Interviewer: The target is a DUF1033 family protein from Sporosarcina, possibly a single domain of it. The site spans a helix, neighbouring strands and nearby loops, and the binder is a nanobody.

Target sequence: MYEVIYMKADYEPWWMFEGWEEMVRLRQSFEELEEAIAFANSIMDEMRGCFSKEKTRKEAFTAFWNPGESTYCDGCDDDMQLYHGVFMLHDKKPFCFVKEK

Starting nanobody: EVQLVESGGGLVQPGGSLRLSCAASGRSSGIIGMAWYRQAPGKGRELVAGIIVKDYTAYADSVKGRFTISRDNAKNTLYLQMNSLRPEDTAVYYCAAGSLLSNLESLRREESYDYWGQGTLVTVSS

Computed backbone of the complex, before any changes:
Amino acid sequence: MYEVIYMKADYEPWWMFEGWEEMVRLRQSFEELEEAIAFANSIMDEMRGCFSKEKTRKEAFTAFWNPGESTYCDGCDDDMQLYHGVFMLHDKKPFCFVKEK
Amino acid sequence: EVQLVESGGGLVQPGGSLRLSCAASGRSSGIIGMAWYRQAPGKGRELVAGIIVKDYTAYADSVKGRFTISRDNAKNTLYLQMNSLRPEDTAVYYCAAGSLLSNLESLRREESYDYWGQGTLVTVSS
């Protein structure tokens, strides 16, 4: 079981802080790896059209952002940069499918 | 927070074509999927076509091969190209957008969409 995850959070996806599942905006399952990769790549191509910054870590997680897109953090009393994260899980574990730039 | 404005509706003869547009404004960065719905007089509202991200679309059986949904992210605009129009296509067409979709099948569920336009009338008649 492969799952493609899109999440929006005030931290990069590779941290996977406790509660990251609540930040998920799209979670799609596939039985075939090729289908999962095609979907993930389609999402990332869309993100490249919308965001000026991109970073990949651990060959598994990609973050997209525009500097200044932020959300107010009540606990921090400050604005936090928003990140749009894309990654894949295989059997609930991060799956390496992205070559780092 | 997201505002949707449809355009392109009108009167057209059977066999004709129309192209609907939906301009999205506001805080649209959270929008995952968009769709066209329609409602004919005396009927419930039904899905026409939906799109999540580029290349992942859904169509009602009644419009497959005749209608094409597309999305222009640079202009933040959703389109519906309607060809080979028939009288049965007469309806008010609504643009819809969703900020949270749990999976691709959510694209087909009306409850997935948080924002709705006011609608544009399409009349197919001789």

How do they meet?

Designer: The nanobody's CDR3 loop pairs with the target strand around Arg25 to Gln28, CDR2 lies against the helix around Phe39 to Glu46, and CDR1 reaches Tyr6 and Glu69. Numbering is sequential along each chain, with no antibody scheme. All structures and shifts in binding here are computed, not measured.

Interviewer: Start with lysine 54 to arginine, serine 99 to aspartate and asparagine 103 to isoleucine in the nanobody.

Designer: Lys54 has no steady contact, Ser99 grazes target Arg25, and Asn103 brushes the same strand. Predicted binding is reduced, with no reliable pose to show which mutation is responsible.

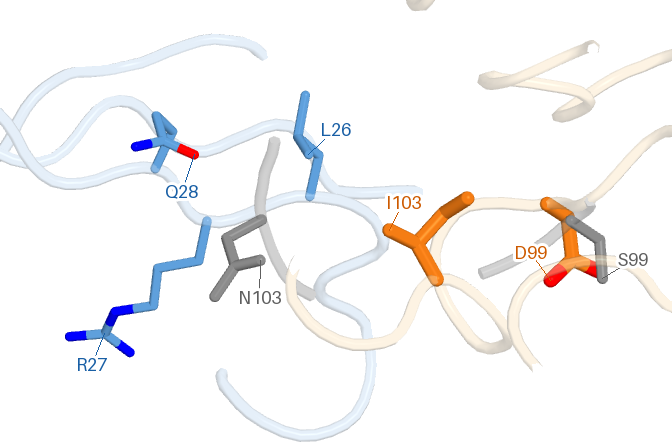
Asparagine 103 to isoleucine and serine 99 to aspartate are overlaid on the earlier pose, old side chains gray, new ones orange, and target Leu26, Arg27 and Gln28 blue. Here and below, any dashes link polar atoms that lie close in one sampled model; the text goes by what most predictions agree on, which may be fewer bonds.

Interviewer: What about leucines 101 and 104 both to tyrosine?

Designer: Leu101 forms a backbone hydrogen bond with target Arg25, while Leu104 rests against Gln28 and bonds to it through its own backbone. Computed binding goes down sharply, and the nanobody's placement becomes uncertain. One or both rings may be too bulky.

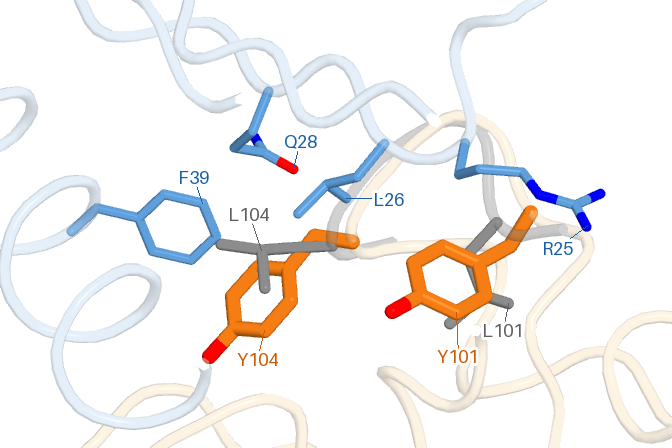
Leucines 101 and 104 to tyrosine are shown with target Arg25, Leu26, Gln28 and Phe39.

Interviewer: And aspartate 55 to threonine?

Designer: Asp55 has no consistent partner on the target. This design scores below the start, which stays the best design so far. No dependable pose emerges, and the contacts don't explain the loss.

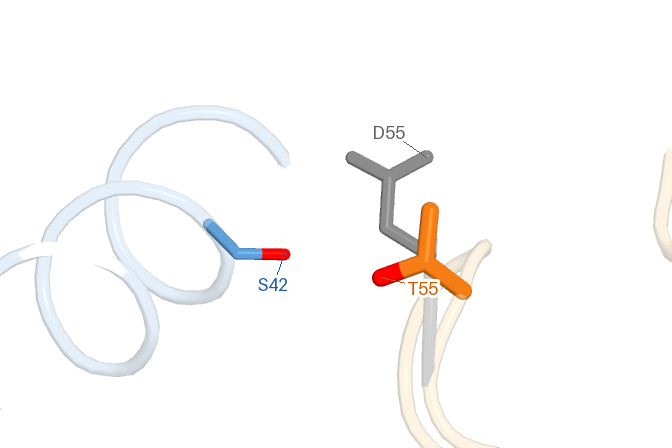
Aspartate 55 to threonine appears beside target Ser42.

Interviewer: Take leucine 100 to tyrosine with serine 102 to glycine.

Designer: Leu100 leans on target Arg25, and Ser102 pairs backbones with Arg27. Predicted binding is improved, so both mutations carry forward. Tyr100 covers target Val24 as well as Arg25, Gly102 bonds to the backbones of Arg25 and Arg27, and the nanobody's framework Asn73 now meets target Cys50. A broader ring and a more flexible backbone may seat the loop better, though their contributions can't be separated.

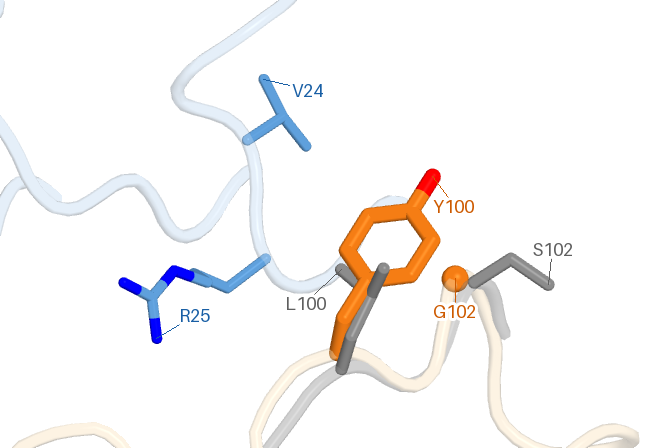
Leucine 100 to tyrosine and serine 102 to glycine are drawn with target Val24 and Arg25.

Interviewer: From there, glycine 102 to aspartate?

Designer: That replaces the residue bonded to target Arg25 and Arg27, and computed binding goes down. Asp102 only grazes Arg27, and the nanobody's Ser99 loses a backbone hydrogen bond to Arg25. Nearby arginines might seem to invite an acid, but aspartate generally suits strand pairing poorly, which may matter more.

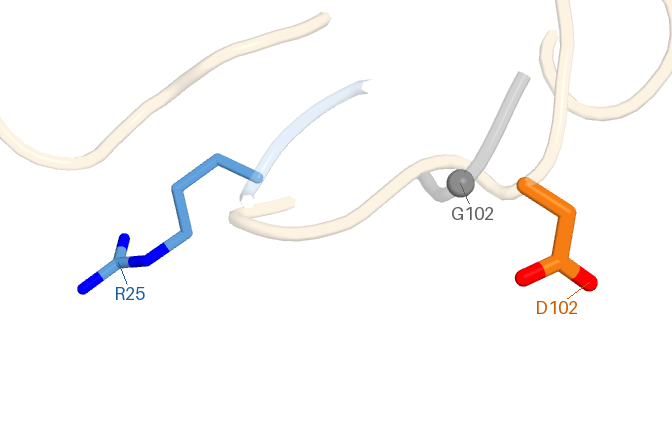
Glycine 102 to aspartate is shown near target Arg25.

Interviewer: How about valine 53 to asparagine with leucine 104 to phenylalanine?

Designer: In the best design so far, Val53 sits against target Ser42, Ile43 and Glu46, and Leu104 against Gln28 and Phe39. The pair scores far below that design and has no convincing pose. Asparagine may pack poorly on the helix, or phenylalanine may crowd its neighbours.

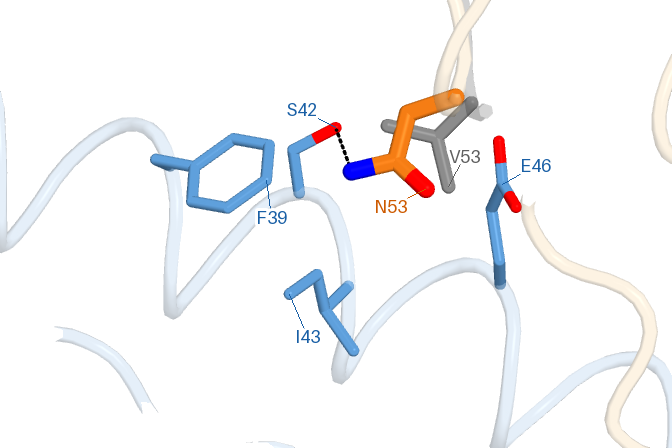
Valine 53 to asparagine appears with target Phe39, Ser42, Ile43 and Glu46.

Interviewer: What of serine 29 to valine, isoleucine 32 to tyrosine and leucine 104 to glycine?

Designer: Ser29 hydrogen-bonds to target Lys8 and Glu69, Ile32 touches Tyr6, and Leu104 spans Gln28 and Phe39. Predicted binding is greatly reduced, leaving the placement unresolved. A hydroxyl is lost, a ring added and a hydrophobic side chain removed, and any of these could contribute.

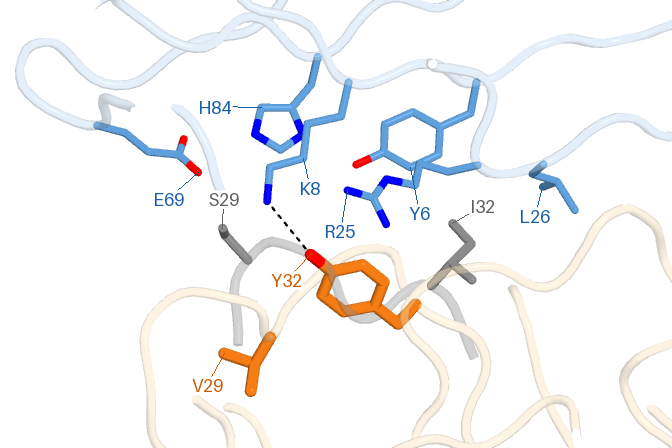
Serine 29 to valine and isoleucine 32 to tyrosine are shown among target Tyr6, Lys8, Arg25 and Glu69.

Interviewer: And leucine 104 to glycine alone?

Designer: This removes just the side chain lying on target Gln28 and Phe39. Computed binding goes down steeply, again without a trustworthy pose. Glycine can still make backbone hydrogen bonds, so leucine's packing, or its restraint on the loop, is probably what is missed.

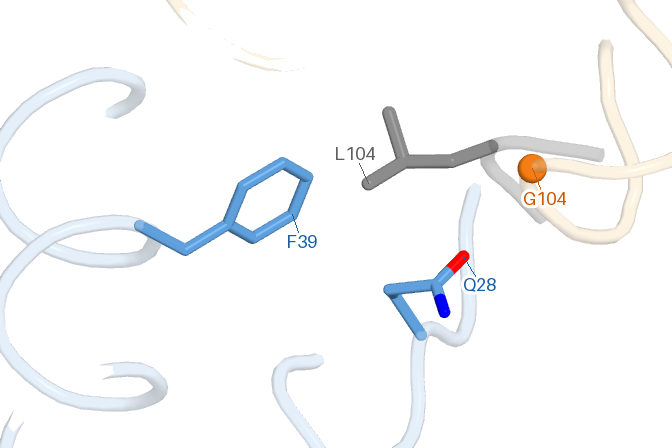
Leucine 104 to glycine is drawn beside target Gln28 and Phe39.

Interviewer: What does tyrosine 56 to serine do?

Designer: Tyr56 lies against target Phe39 and Ser42 and hydrogen-bonds to the Phe39 backbone. With serine, the design scores far below the best design so far and can't be placed with confidence. Serine keeps a hydroxyl, but is probably too short to reach that backbone or cover the helix.

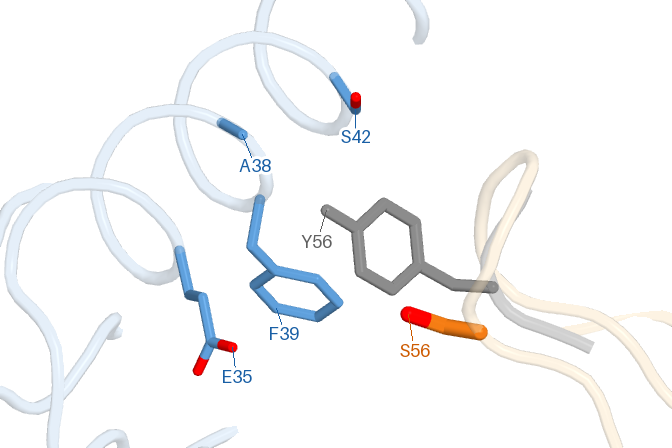
Tyrosine 56 to serine appears with target Glu35, Ala38, Phe39 and Ser42.

Interviewer: And tyrosine 100 to proline?

Designer: Tyr100 covers target Val24 and Arg25. Predicted binding is reduced. Proline only skims Arg25 and Leu26, and the pose shifts. The nanobody's Arg71 gains a salt bridge to target Glu46 and its Leu101 settles against Arg25, but its Tyr56 and Asn73 lose their packing on Ser42 and Cys50. Proline's small, rigid ring probably both sacrifices surface and reshapes the loop.

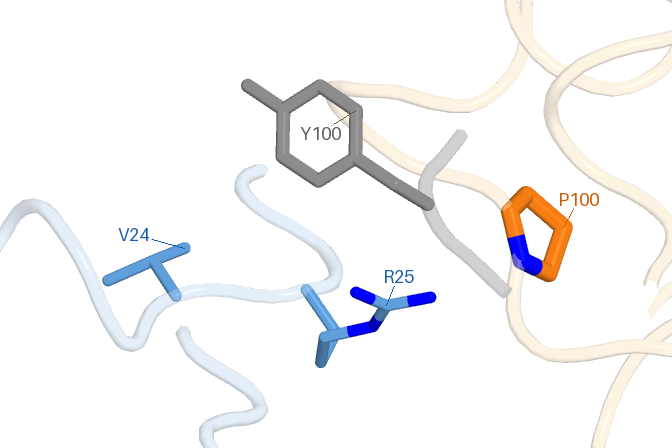
Tyrosine 100 to proline is shown with target Val24 and Arg25.

Interviewer: Consider serine 99 to arginine with leucine 104 to aspartate.

Designer: Ser99's backbone bonds to target Arg25, and Leu104 contacts Gln28 and Phe39. Computed binding goes down a long way, and no clear pose remains. Plausibly, arginine repels Arg25, or aspartate puts a charge against the nonpolar Phe39.

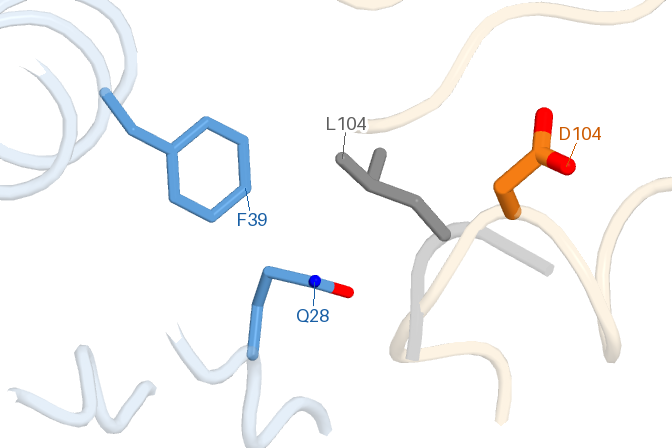
Leucine 104 to aspartate is overlaid on the earlier pose beside target Gln28 and Phe39.

Interviewer: What about serine 29 to tyrosine, tyrosine 56 to phenylalanine and serine 99 to arginine?

Designer: All three original residues hydrogen-bond to the target: Ser29 to Lys8 and Glu69, Tyr56 to Phe39, and Ser99 to Arg25. Predicted binding is heavily reduced, with no reliable placement. Arg99 recurs from the previous design, making it a suspect, but losing the Tyr56 hydroxyl could also matter.

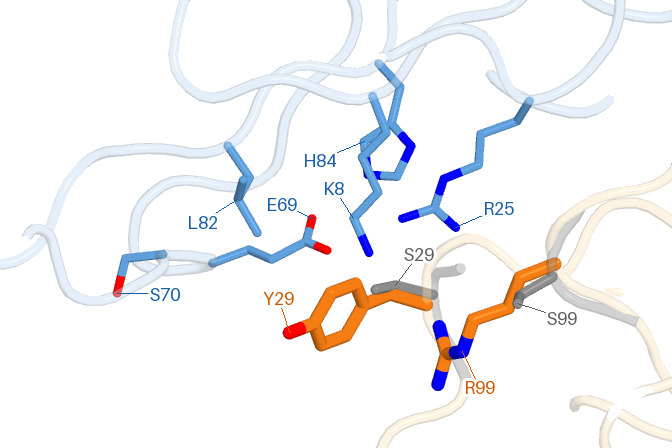
Serine 29 to tyrosine and serine 99 to arginine are overlaid on the earlier pose near target Lys8, Arg25 and Glu69.

Interviewer: And serine 29 to tyrosine, valine 53 to threonine and glycine 102 to glutamine?

Designer: Ser29 bonds to target Lys8 and Glu69, Val53 sits on the helix, and Gly102 pairs with the strand. This scores above the best design so far and replaces it. Tyr29 rests on target Glu69, while Thr53 keeps the helix packing and adds a hydrogen bond to Ser42. The nanobody's Asp55 also bonds to Ser42, and its Arg71 forms a salt bridge with Glu46. Gln102 merely brushes the strand, so gains on the helix may outweigh losses there, though no single mutation can take the credit.

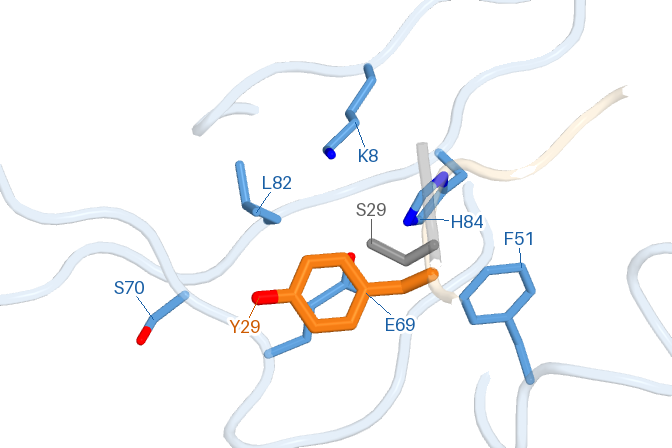
Serine 29 to tyrosine is drawn among target Lys8, Phe51, Glu69 and His84.

Interviewer: Then threonine 53 to serine?

Designer: Thr53 bonds to target Ser42 and nestles against Ser42, Ile43 and Glu46. Computed binding goes down. Serine keeps the hydrogen bond but loses Ile43, and the links from the nanobody's Asp55 and Arg71 disappear. Threonine's methyl group likely helps hold this patch in position.

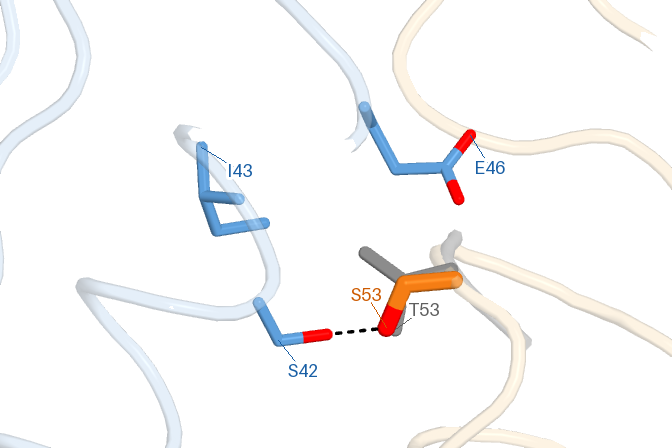
Threonine 53 to serine appears with target Ser42, Ile43 and Glu46.

Interviewer: How about tyrosine 29 to leucine with threonine 53 to valine?

Designer: Tyr29 lies on target Glu69, and Thr53 holds those same helix contacts. Predicted binding is greatly reduced. Leu29 hardly reaches Lys8 or Glu69, and Val53 packs only against Glu46. The nanobody's Ile52 gains contact with target Leu26, but its Asp55 loses Ser42. The missing ring, the missing threonine hydroxyl or both may be responsible.

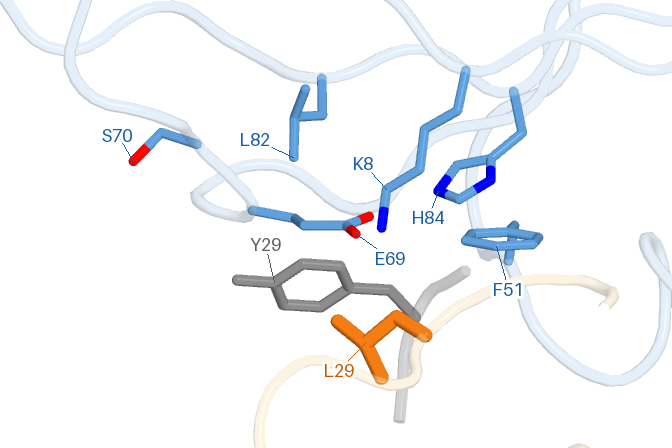
Tyrosine 29 to leucine is shown among target Lys8, Phe51, Glu69 and His84.

Interviewer: And leucine 101 to methionine?

Designer: Leu101 pairs backbones with target Arg25. Computed binding goes up, and the mutation is kept. Met101 makes the same bond, so the contacts don't explain the gain. Perhaps an unbranched side chain fits more easily beside the strand.

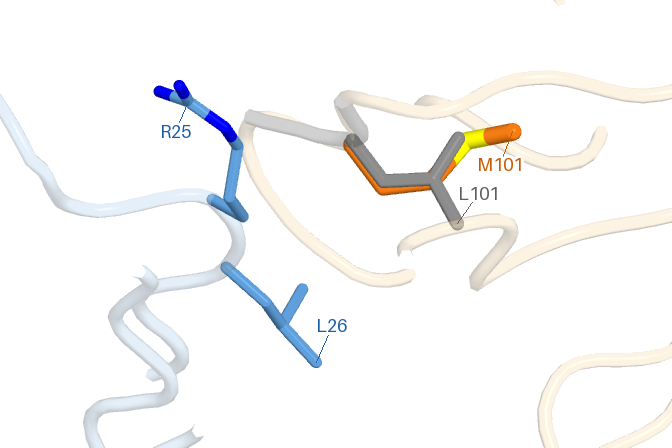
Leucine 101 to methionine is drawn beside target Arg25 and Leu26.

Interviewer: Which design comes out best overall?

Designer: That one, with this sequence: EVQLVESGGGLVQPGGSLRLSCAASGRSYGIIGMAWYRQAPGKGRELVAGIITKDYTAYADSVKGRFTISRDNAKNTLYLQMNSLRPEDTAVYYCAAGSYMQNLESLRREESYDYWGQGTLVTVSS

It carries Tyr29, Thr53, Tyr100, Met101 and Gln102 and scores far above the start, although confidence in its predicted interface is moderate.

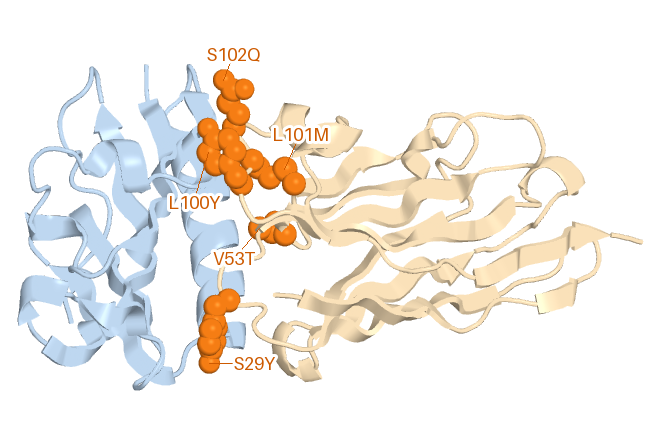
The whole final complex shows the target in pale blue and the nanobody in pale orange, with side chains that differ from the start as orange spheres.

Interviewer: So what does this target want from a binder?

Designer: Along the strand, the predictions favor backbone pairing with target Arg25 from nanobody position 101, preferably methionine, and a leucine at 104 against target Gln28 and Phe39. On the helix, they favor tyrosine at 56 over Phe39 and threonine at 53, offering a hydroxyl to Ser42 and a methyl near Ile43. The nanobody's Asp55 adds a bond to Ser42, and its Arg71 and Asn73 engage Glu46. Tyrosines at 29 and 100 fit against target Glu69 and Arg25 respectively, though each arrives alongside other mutations.

The predictions disfavor serine at 53 or 56, threonine at 55, proline at 100, aspartate at 102 and glycine at 104. Every other replacement at 99 or 104 also belongs to a design with lower predicted binding, but those appear only in combinations.